Designing a minibinder against a Bacillales methyltransferase

The binder covered a surface of the methyltransferase made of several beta strands and their adjoining loops. It was a 74-residue minibinder that laid its first strand alongside a target strand, while two helices and the loop between them reached over the neighbouring surface.

Target sequence: MYIKGGGKIICFEPHWISNMASYLLDGEKQSEFIQLGVLQKLFESDTQRNGKDGNIGMKIPIYLSELGVKNIECRVSDKVNFLDSNMHHNDKNDLYQSLKEEGIAGDPGDKQQFVERLIARGLTYDNALAQYEAALRFFKAFHLHSFLVYAPNMKITFGEIEC

Starting binder sequence: MSLILVIREDPAGRLSVENLPAGLIIPGLSKDDARELRELVRAIEESPRISSRQIRRLADFVEYLYRVYRRRRR

Folding the sequences together gives this model.
Amino acid sequence: MYIKGGGKIICFEPHWISNMASYLLDGEKQSEFIQLGVLQKLFESDTQRNGKDGNIGMKIPIYLSELGVKNIECRVSDKVNFLDSNMHHNDKNDLYQSLKEEGIAGDPGDKQQFVERLIARGLTYDNALAQYEAALRFFKAFHLHSFLVYAPNMKITFGEIEC
Amino acid sequence: MSLILVIREDPAGRLSVENLPAGLIIPGLSKDDARELRELVRAIEESPRISSRQIRRLADFVEYLYRVYRRRRR
């Protein structure tokens, strides 16, 4: 009788900052509506405060290697969303609504509340204000007839485990 | 979405699957469920371009497994 031991591990995790960088809104300066440096500080502060690690999708291969997992392979998913201003109206509206529901260009709401929430998450006042202004600009600029390319991906790590 | 699966074959040839974030282990898939899991995983591993749809199908199947096998834990 032949007994097989071993297994596979497959990990699907995002990398938050790379996904935040994966937008292009045509006709806008990207630095004005996405504050990447501020967002990275925010995500690092979240890790310090509560252990939520927005870099986990990039760290998993390292963790698996340290644990002795063999034949580690790293891939990414290939999804790209394109809101084409020239799409047929119903398709365009469906995609636009779907993107809004996923939180793309979300309404930042009340300035004071937004800023206070980010300060509570570890940002300085100036950085929280900069993020509010960027979020408001994105919210106002993104509309049904925009050209938007949004290419988030999942970091995918495969490995083999010995028994 | 966070999905971390450990898939093992026991000495009897049955598959077990663990979703690490959920901390749940399903220790003995039926032959049909094991075949479907192997096919879903192989399709992802062998795909030159891994799509979000393939990942969703695997995630949905894992959710199915937890629903079906949770009832059998009584």
């Amino acid at each position: 009788m032949y007994i097989k031991g071993g297994g596979k591990i497959i990990c699907f995790e995002p990398h938050w900052i790379s996904n935040m960088a994966s937008y292009l809104l045509d006709g806008e300066k990207q630095s004005e509506f996405i504050q990447l440096g501020v967002l990275q500080k925010l995500f690092e502060s979240d890790t310090q405060r509560n252990g939520k690690d927005g870099n986990i999708g990039m760290k998993i291969p390292i963790y698996l290697s340290e644990l002795g997992v063999k034949n580690i392979e790293c891939r990414v998913s290939d999804k790209v969303n394109f809101l084409d201003s020239n799409m047929h109206h119903n398709d365009k509206n469906d995609l636009y609504q779907s993107l809004k529901e996923e939180g793309i260009a979300g309404d930042p709401g009340d300035k004071q509340q937004f800023v206070e929430r980010l300060i509570a998450r570890g940002l300085t006042y100036d950085n929280a204000l900069a993020q509010y202004e960027a979020a408001l600009r994105f919210f106002k600029a993104f509309h049904l007839h925009s050209f938007l390319v949004y290419a988030p991906n999942m970091k995918i790590t495969f490995g083999e485990i010995e028994c | 979405m966070s999905l971390i699966l450990v898939i093992r074959e026991d000495p009897a040839g049955r598959l077990s699957v663990e979703n690490l974030p959920a901390g749940l282990i399903i220790p003995g898939l039926s032959k049909d469920d094991a075949r479907e899991l192997r096919e879903l995983v192989r399709a992802i591993e062998e795909s030159p371009r891994i799509s979000s749809r393939q990942i969703r199908r695997l995630a949905d199947f894992v959710e199915y497994l937890y629903r079906v096998y949770r009832r059998r834990r009584r």

All structures and outcomes here were computed, with predictions standing in for laboratory measurements. Every mutation was made in the binder, and each design was built from and compared with the working design, the best one up to that point.

1. Mutating isoleucine 44 to threonine weakened the modelled interaction. In the first helix, Ile44 had packed against target Phe158, which threonine hardly reached. A smaller, more polar side chain probably covered this hydrophobic patch less well.

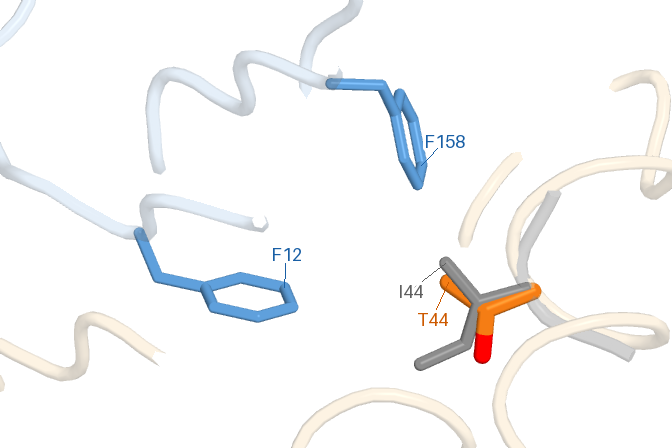
Isoleucine 44 to threonine near target Phe12 and Phe158, with the old side chain gray, the new one orange and target residues blue. These views use one predicted model apiece and draw its polar contacts as dashes; only those that persist from model to model count as bonds in the text.

2. Isoleucine 7 to valine gave a predicted loss. Both residues made the same backbone hydrogen bond from the binder's strand to target Lys8, so the contacts did not explain why removing one carbon mattered.

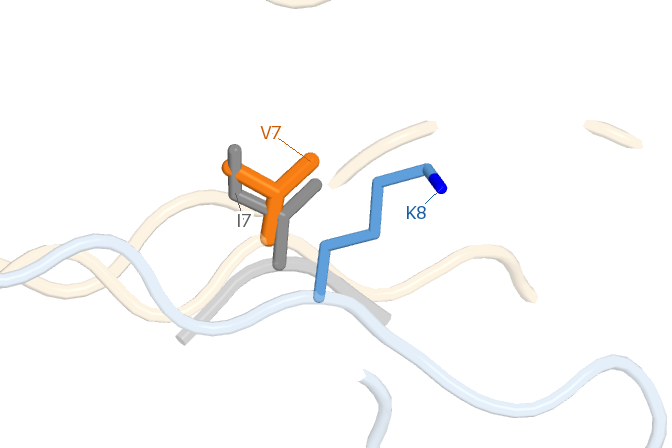
Isoleucine 7 to valine beside target Lys8.

3. With valine 6 to alanine, arginine 8 to lysine and glutamate 45 to lysine, the modelled interaction got weaker. Alanine gave up the strand's packing on target Ile9 and Ile161, while position 8 remained peripheral. Lys45 kept contact with target Phe158 but replaced a salt bridge to target Lys8 with a like charge. Lost packing and repulsion were both plausible causes.

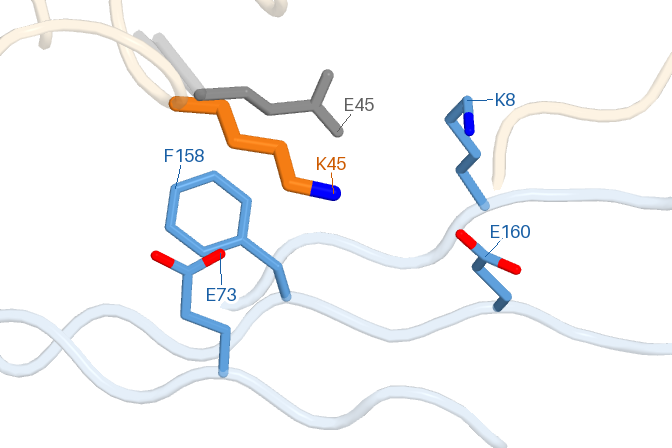
Glutamate 45 to lysine among target Lys8, Glu73, Phe158 and Glu160.

4. Methionine 1 to glutamate, glutamate 45 to aspartate and isoleucine 55 to arginine together caused a large predicted loss, with no reliable placement of the binder. Binder Met1 had rested on target Met154, and Ile55 on target Phe12 and Ile156. Charges may have suited these nonpolar sites poorly, although the shortened acid at 45 could also have contributed.

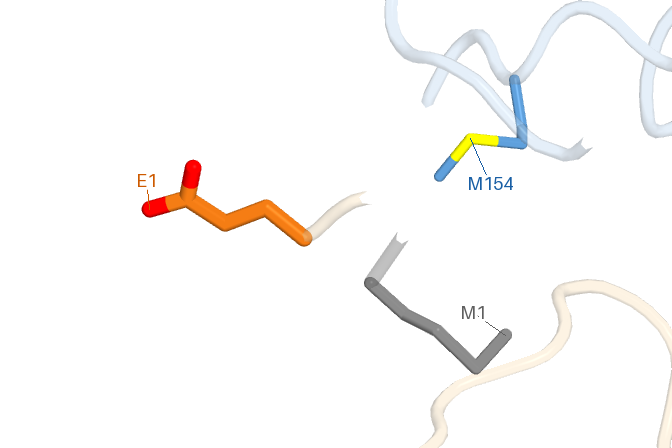
Methionine 1 to glutamate near target Met154.

5. Changing arginine 49 to glutamine strengthened the modelled interaction. This loop residue still packed on target Asp78 but no longer formed a salt bridge with it. The contacts offered no clear reason for the gain, though exposed salt bridges often contribute little because water competes for both charges. This became the working design.

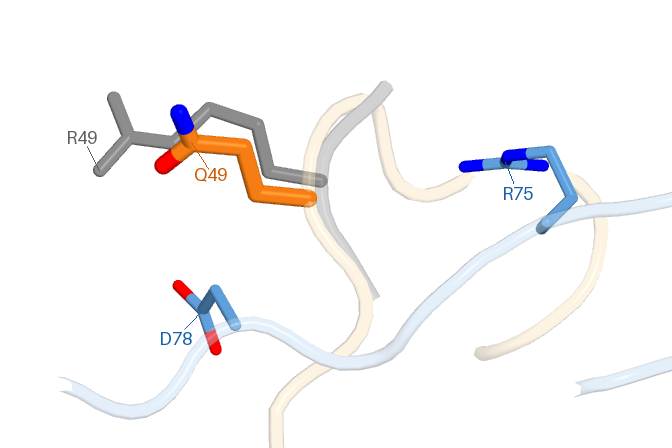
Arginine 49 to glutamine beside target Arg75 and Asp78.

6. Leucine 3 to methionine and arginine 42 to aspartate brought a predicted gain. Met3 preserved the strand's backbone hydrogen bond and packing with target Phe12. In the first helix, Arg42 had lacked a consistent partner, whereas Asp42 packed on target Met1 and hydrogen bonded to its backbone. That new contact may have helped, but neither mutation was tested alone. Both were carried forward.

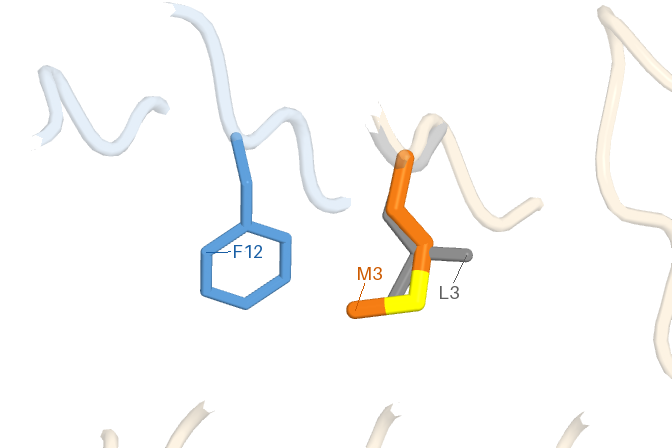
Leucine 3 to methionine against target Phe12.

7. After leucine 5 to lysine and leucine 20 to isoleucine, the modelled interaction was far weaker and the binder's position uncertain. Leu5 had paired through its backbone with target Ile10, while Leu20, in a loop, only grazed target Ile9. A charge in the middle of the paired strand seemed the likelier cause.

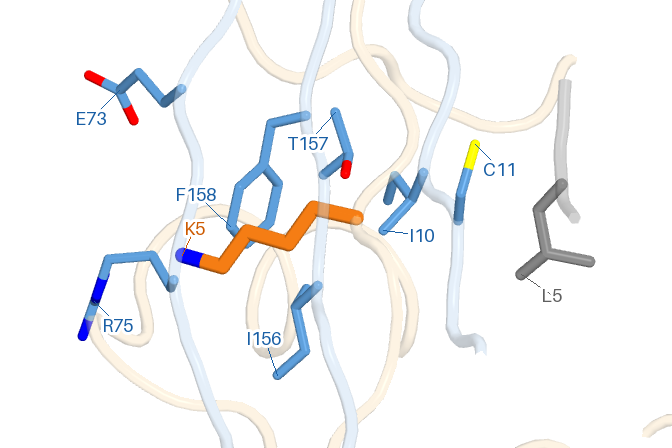
Leucine 5 to lysine, overlaid on the earlier design's pose, near target Ile10, Cys11, Ile156 and Phe158.

8. Combining valine 6 to phenylalanine, isoleucine 7 to leucine and isoleucine 50 to methionine produced a large predicted loss, leaving no dependable model of the complex. Val6 had packed on target Ile9 and Ile161, Ile7 on target Met1, and loop residue Ile50 on target Arg75, Ile156 and Phe158. All three replacements were hydrophobic, which suggested that shape mattered too.

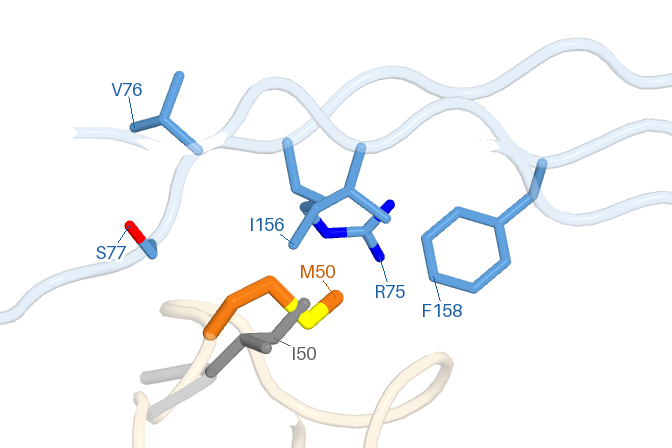
Isoleucine 50 to methionine near target Arg75, Ile156 and Phe158.

9. Arginine 56 to alanine left the modelled interaction essentially unchanged. Neither side chain at this second-helix position held a lasting contact with the target. The working design kept arginine.

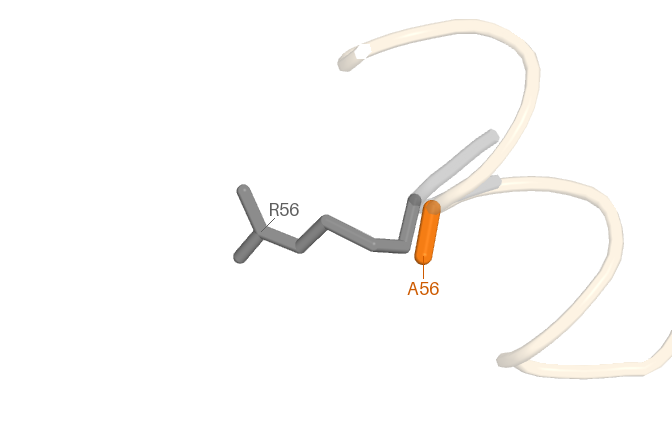
Arginine 56 to alanine, with no target residue close enough to draw.

10. A predicted loss followed isoleucine 50 to proline. Proline retained the backbone hydrogen bond to target Asp78 and the packing on target Arg75 and Ile156, but missed target Phe158. Elsewhere, binder Ser52 gained a backbone bond to that aspartate, and binder Met1 left target Met154. The compact ring probably filled the site less well than isoleucine.

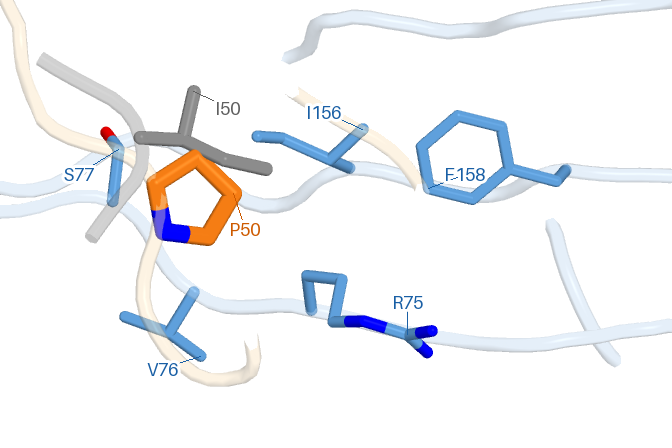
Isoleucine 50 to proline near target Arg75, Ile156 and Phe158.

11. Glutamate 45 to threonine made little difference to the modelled interaction. Threonine still packed on target Phe158, but lost the salt bridge to target Lys8 and a backbone hydrogen bond to target Arg75. Nearby packing rearranged, with binder Ile44 moving from target Phe158 to Phe12. The salt bridge appeared dispensable, but the mutation was not retained.

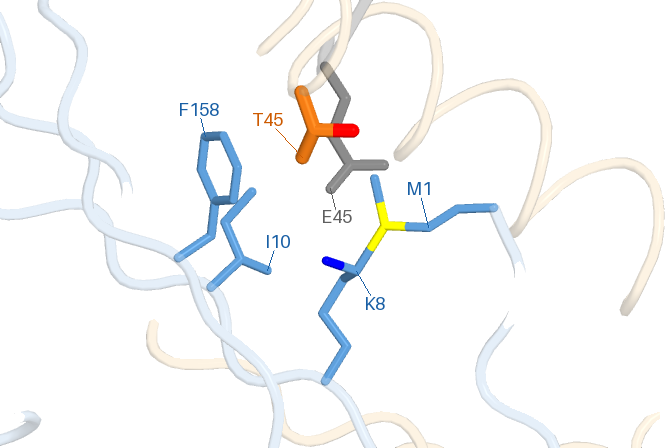
Glutamate 45 to threonine near target Met1, Lys8, Ile10 and Phe158.

12. Leucine 20 to alanine with isoleucine 50 to threonine made the modelled interaction much weaker. Position 20 lost only a faint touch on target Ile9. Thr50 kept its contacts with target Asp78 and Ile156 but no longer packed on target Arg75 or Phe158. Reduced packing there was a likely contributor, though Ala20 might also have loosened the binder's fold.

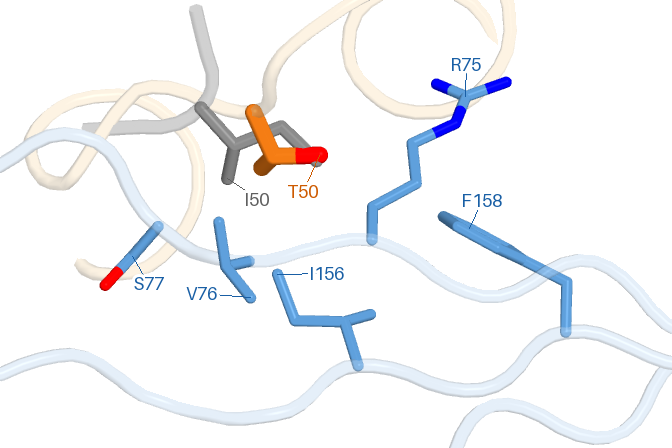
Isoleucine 50 to threonine near target Arg75, Ile156 and Phe158.

13. Glutamate 9 to tyrosine and glutamate 45 to glutamine yielded neither a predicted gain nor a loss. Tyr9 added packing from the strand onto target Tyr2 and Ile3. Gln45 exchanged its salt bridge for hydrogen bonds to target Lys8 and Glu73, while binder Asp42 took up a salt bridge with that lysine. These extra contacts brought no net benefit, and the working design stood.

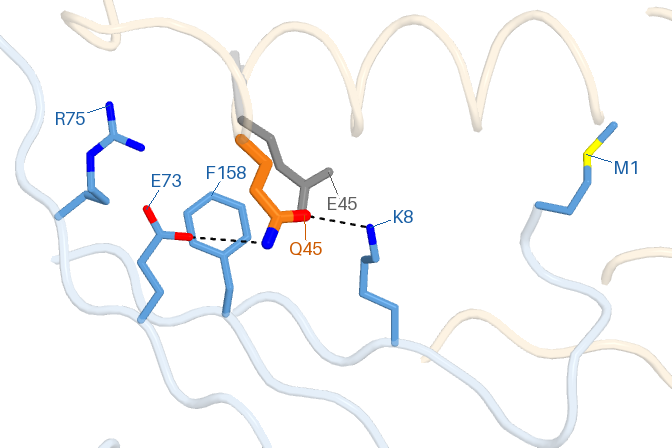
Glutamate 45 to glutamine near target Lys8, Glu73, Arg75 and Phe158.

14. Alanine 12 to asparagine, glutamate 45 to threonine and serine 52 to aspartate made the modelled interaction stronger. Loop position 12 still had no regular target contact, and Thr45 behaved as it had alone. In the second helix, Ser52 had only brushed target Lys79, whereas Asp52 packed against it and formed a salt bridge. This charge pair was a plausible, though unisolated, source of the gain. All three mutations entered the working design.

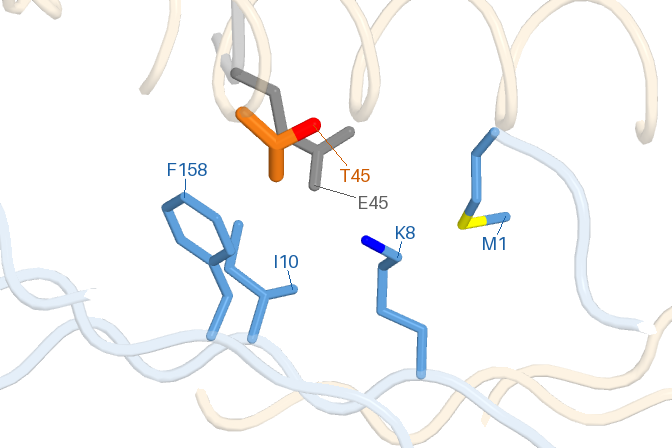
Glutamate 45 to threonine beside target Met1, Lys8, Ile10 and Phe158.

15. Methionine 3 to tyrosine caused a large predicted loss. Yet tyrosine kept both the backbone bond and the packing with target Phe12, and binder Glu9 gained a backbone bond to target Gly6. The contacts left the result unexplained; perhaps the rigid ring fitted less easily than leucine or methionine.

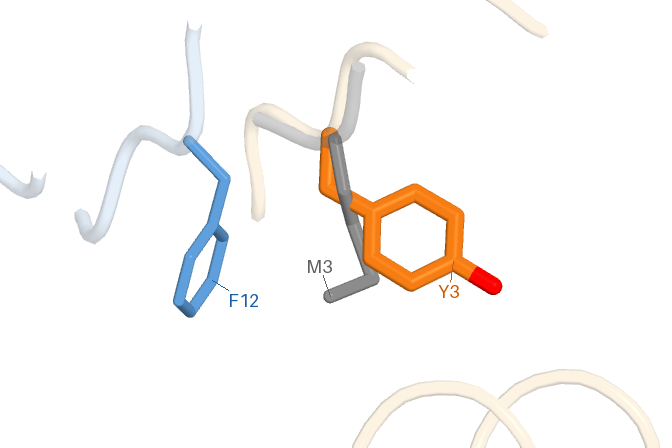
Methionine 3 to tyrosine against target Phe12.

16. Serine 2 to asparagine, isoleucine 7 to glutamate and isoleucine 55 to tyrosine greatly weakened the modelled interaction, and no trustworthy binding pose emerged. Ser2 had hydrogen bonded to target Glu13, Ile7 had packed on target Met1 and Ile3, and Ile55 on target Phe12 and Ile156. Charge at 7 or bulk at 55 could have disrupted that packing, but the effects were inseparable.

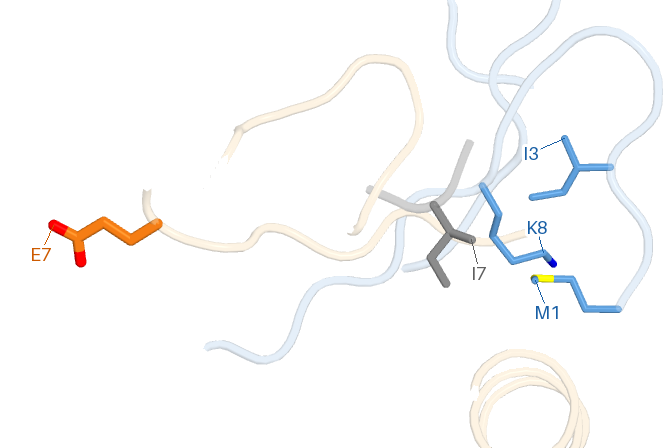
Isoleucine 7 to glutamate, overlaid on the earlier design's pose, near target Met1, Ile3 and Lys8.

17. Replacing leucine 5 with methionine gave a large predicted loss. Methionine still paired with and packed on target Ile10. Elsewhere, despite some added packing, binder Asp42 lost target Met1 and binder Ser47 lost its backbone bond to target Arg75. The unbranched side chain may have altered how the first helix sat against the target.

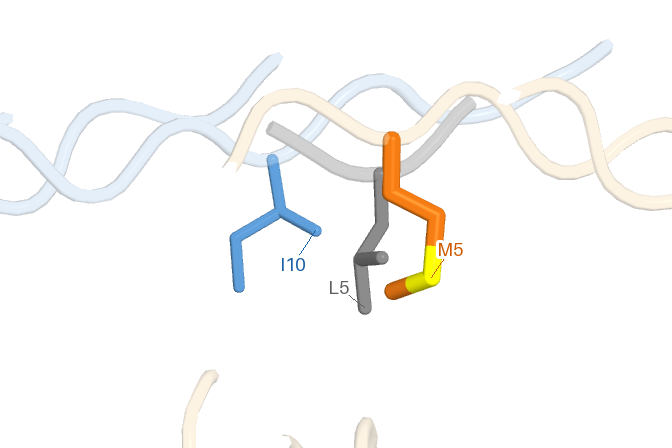
Leucine 5 to methionine beside target Ile10.

18. With arginine 8 to tyrosine, serine 47 to phenylalanine and serine 51 to glutamate, the modelled interaction became far weaker. Tyr8 lost the strand's packing on target Ile161, and Phe47 lost the loop's backbone bond to target Arg75. Position 51 remained marginal to target Asp78. Binder Asp42 and Asp52 also lost their polar links to target Met1 and Lys79, suggesting a disturbance across the interface.

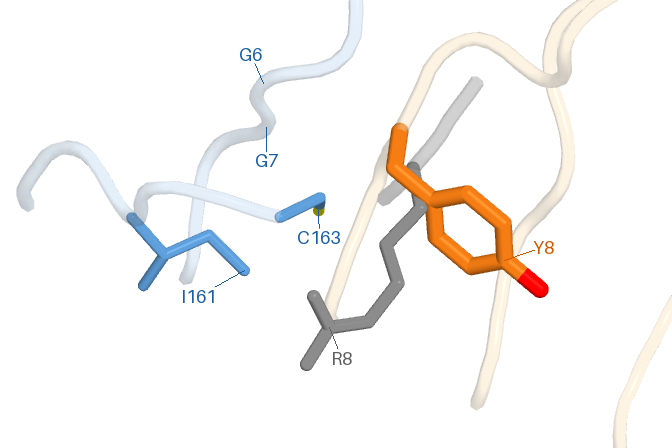
Arginine 8 to tyrosine near target Gly6, Gly7, Ile161 and Cys163.

Design 14 was the best overall, with a confidently modelled interface and a large predicted gain over the start. It carried Met3, Asn12, Asp42, Thr45, Gln49 and Asp52.

Final binder sequence: MSMILVIREDPNGRLSVENLPAGLIIPGLSKDDARELRELVDAITESPQISDRQIRRLADFVEYLYRVYRRRRR

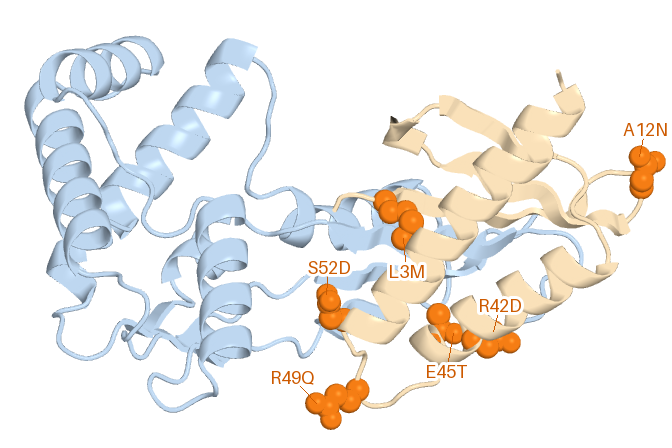
The final complex, with the target pale blue, the binder pale orange and side chains that differ from the start as orange spheres.

For this target, the predictions favored a binder strand paired with target Lys8, Ile10 and Phe12, carrying methionine or leucine at 3, leucine at 5 and isoleucine at 7. They also favored binder Ile44 and Ile50 over the patch formed by target Phe12, Ile156 and Phe158. Binder Val6 and Ile55 supplied further packing, though they were changed only alongside other residues.

Around this core, the predictions preferred glutamine to arginine at binder position 49, beside target Asp78. Binder aspartates at 42 and 52, facing target Met1 and Lys79, each belonged to a favored combination, while position 45 accepted glutamate, threonine or glutamine. The changes to avoid, by these predictions, were shrinking the core's hydrophobic side chains, altering the shape of Leu5, placing tyrosine at 3 and, less certainly, putting charges or aromatic rings at the other packed positions of the core.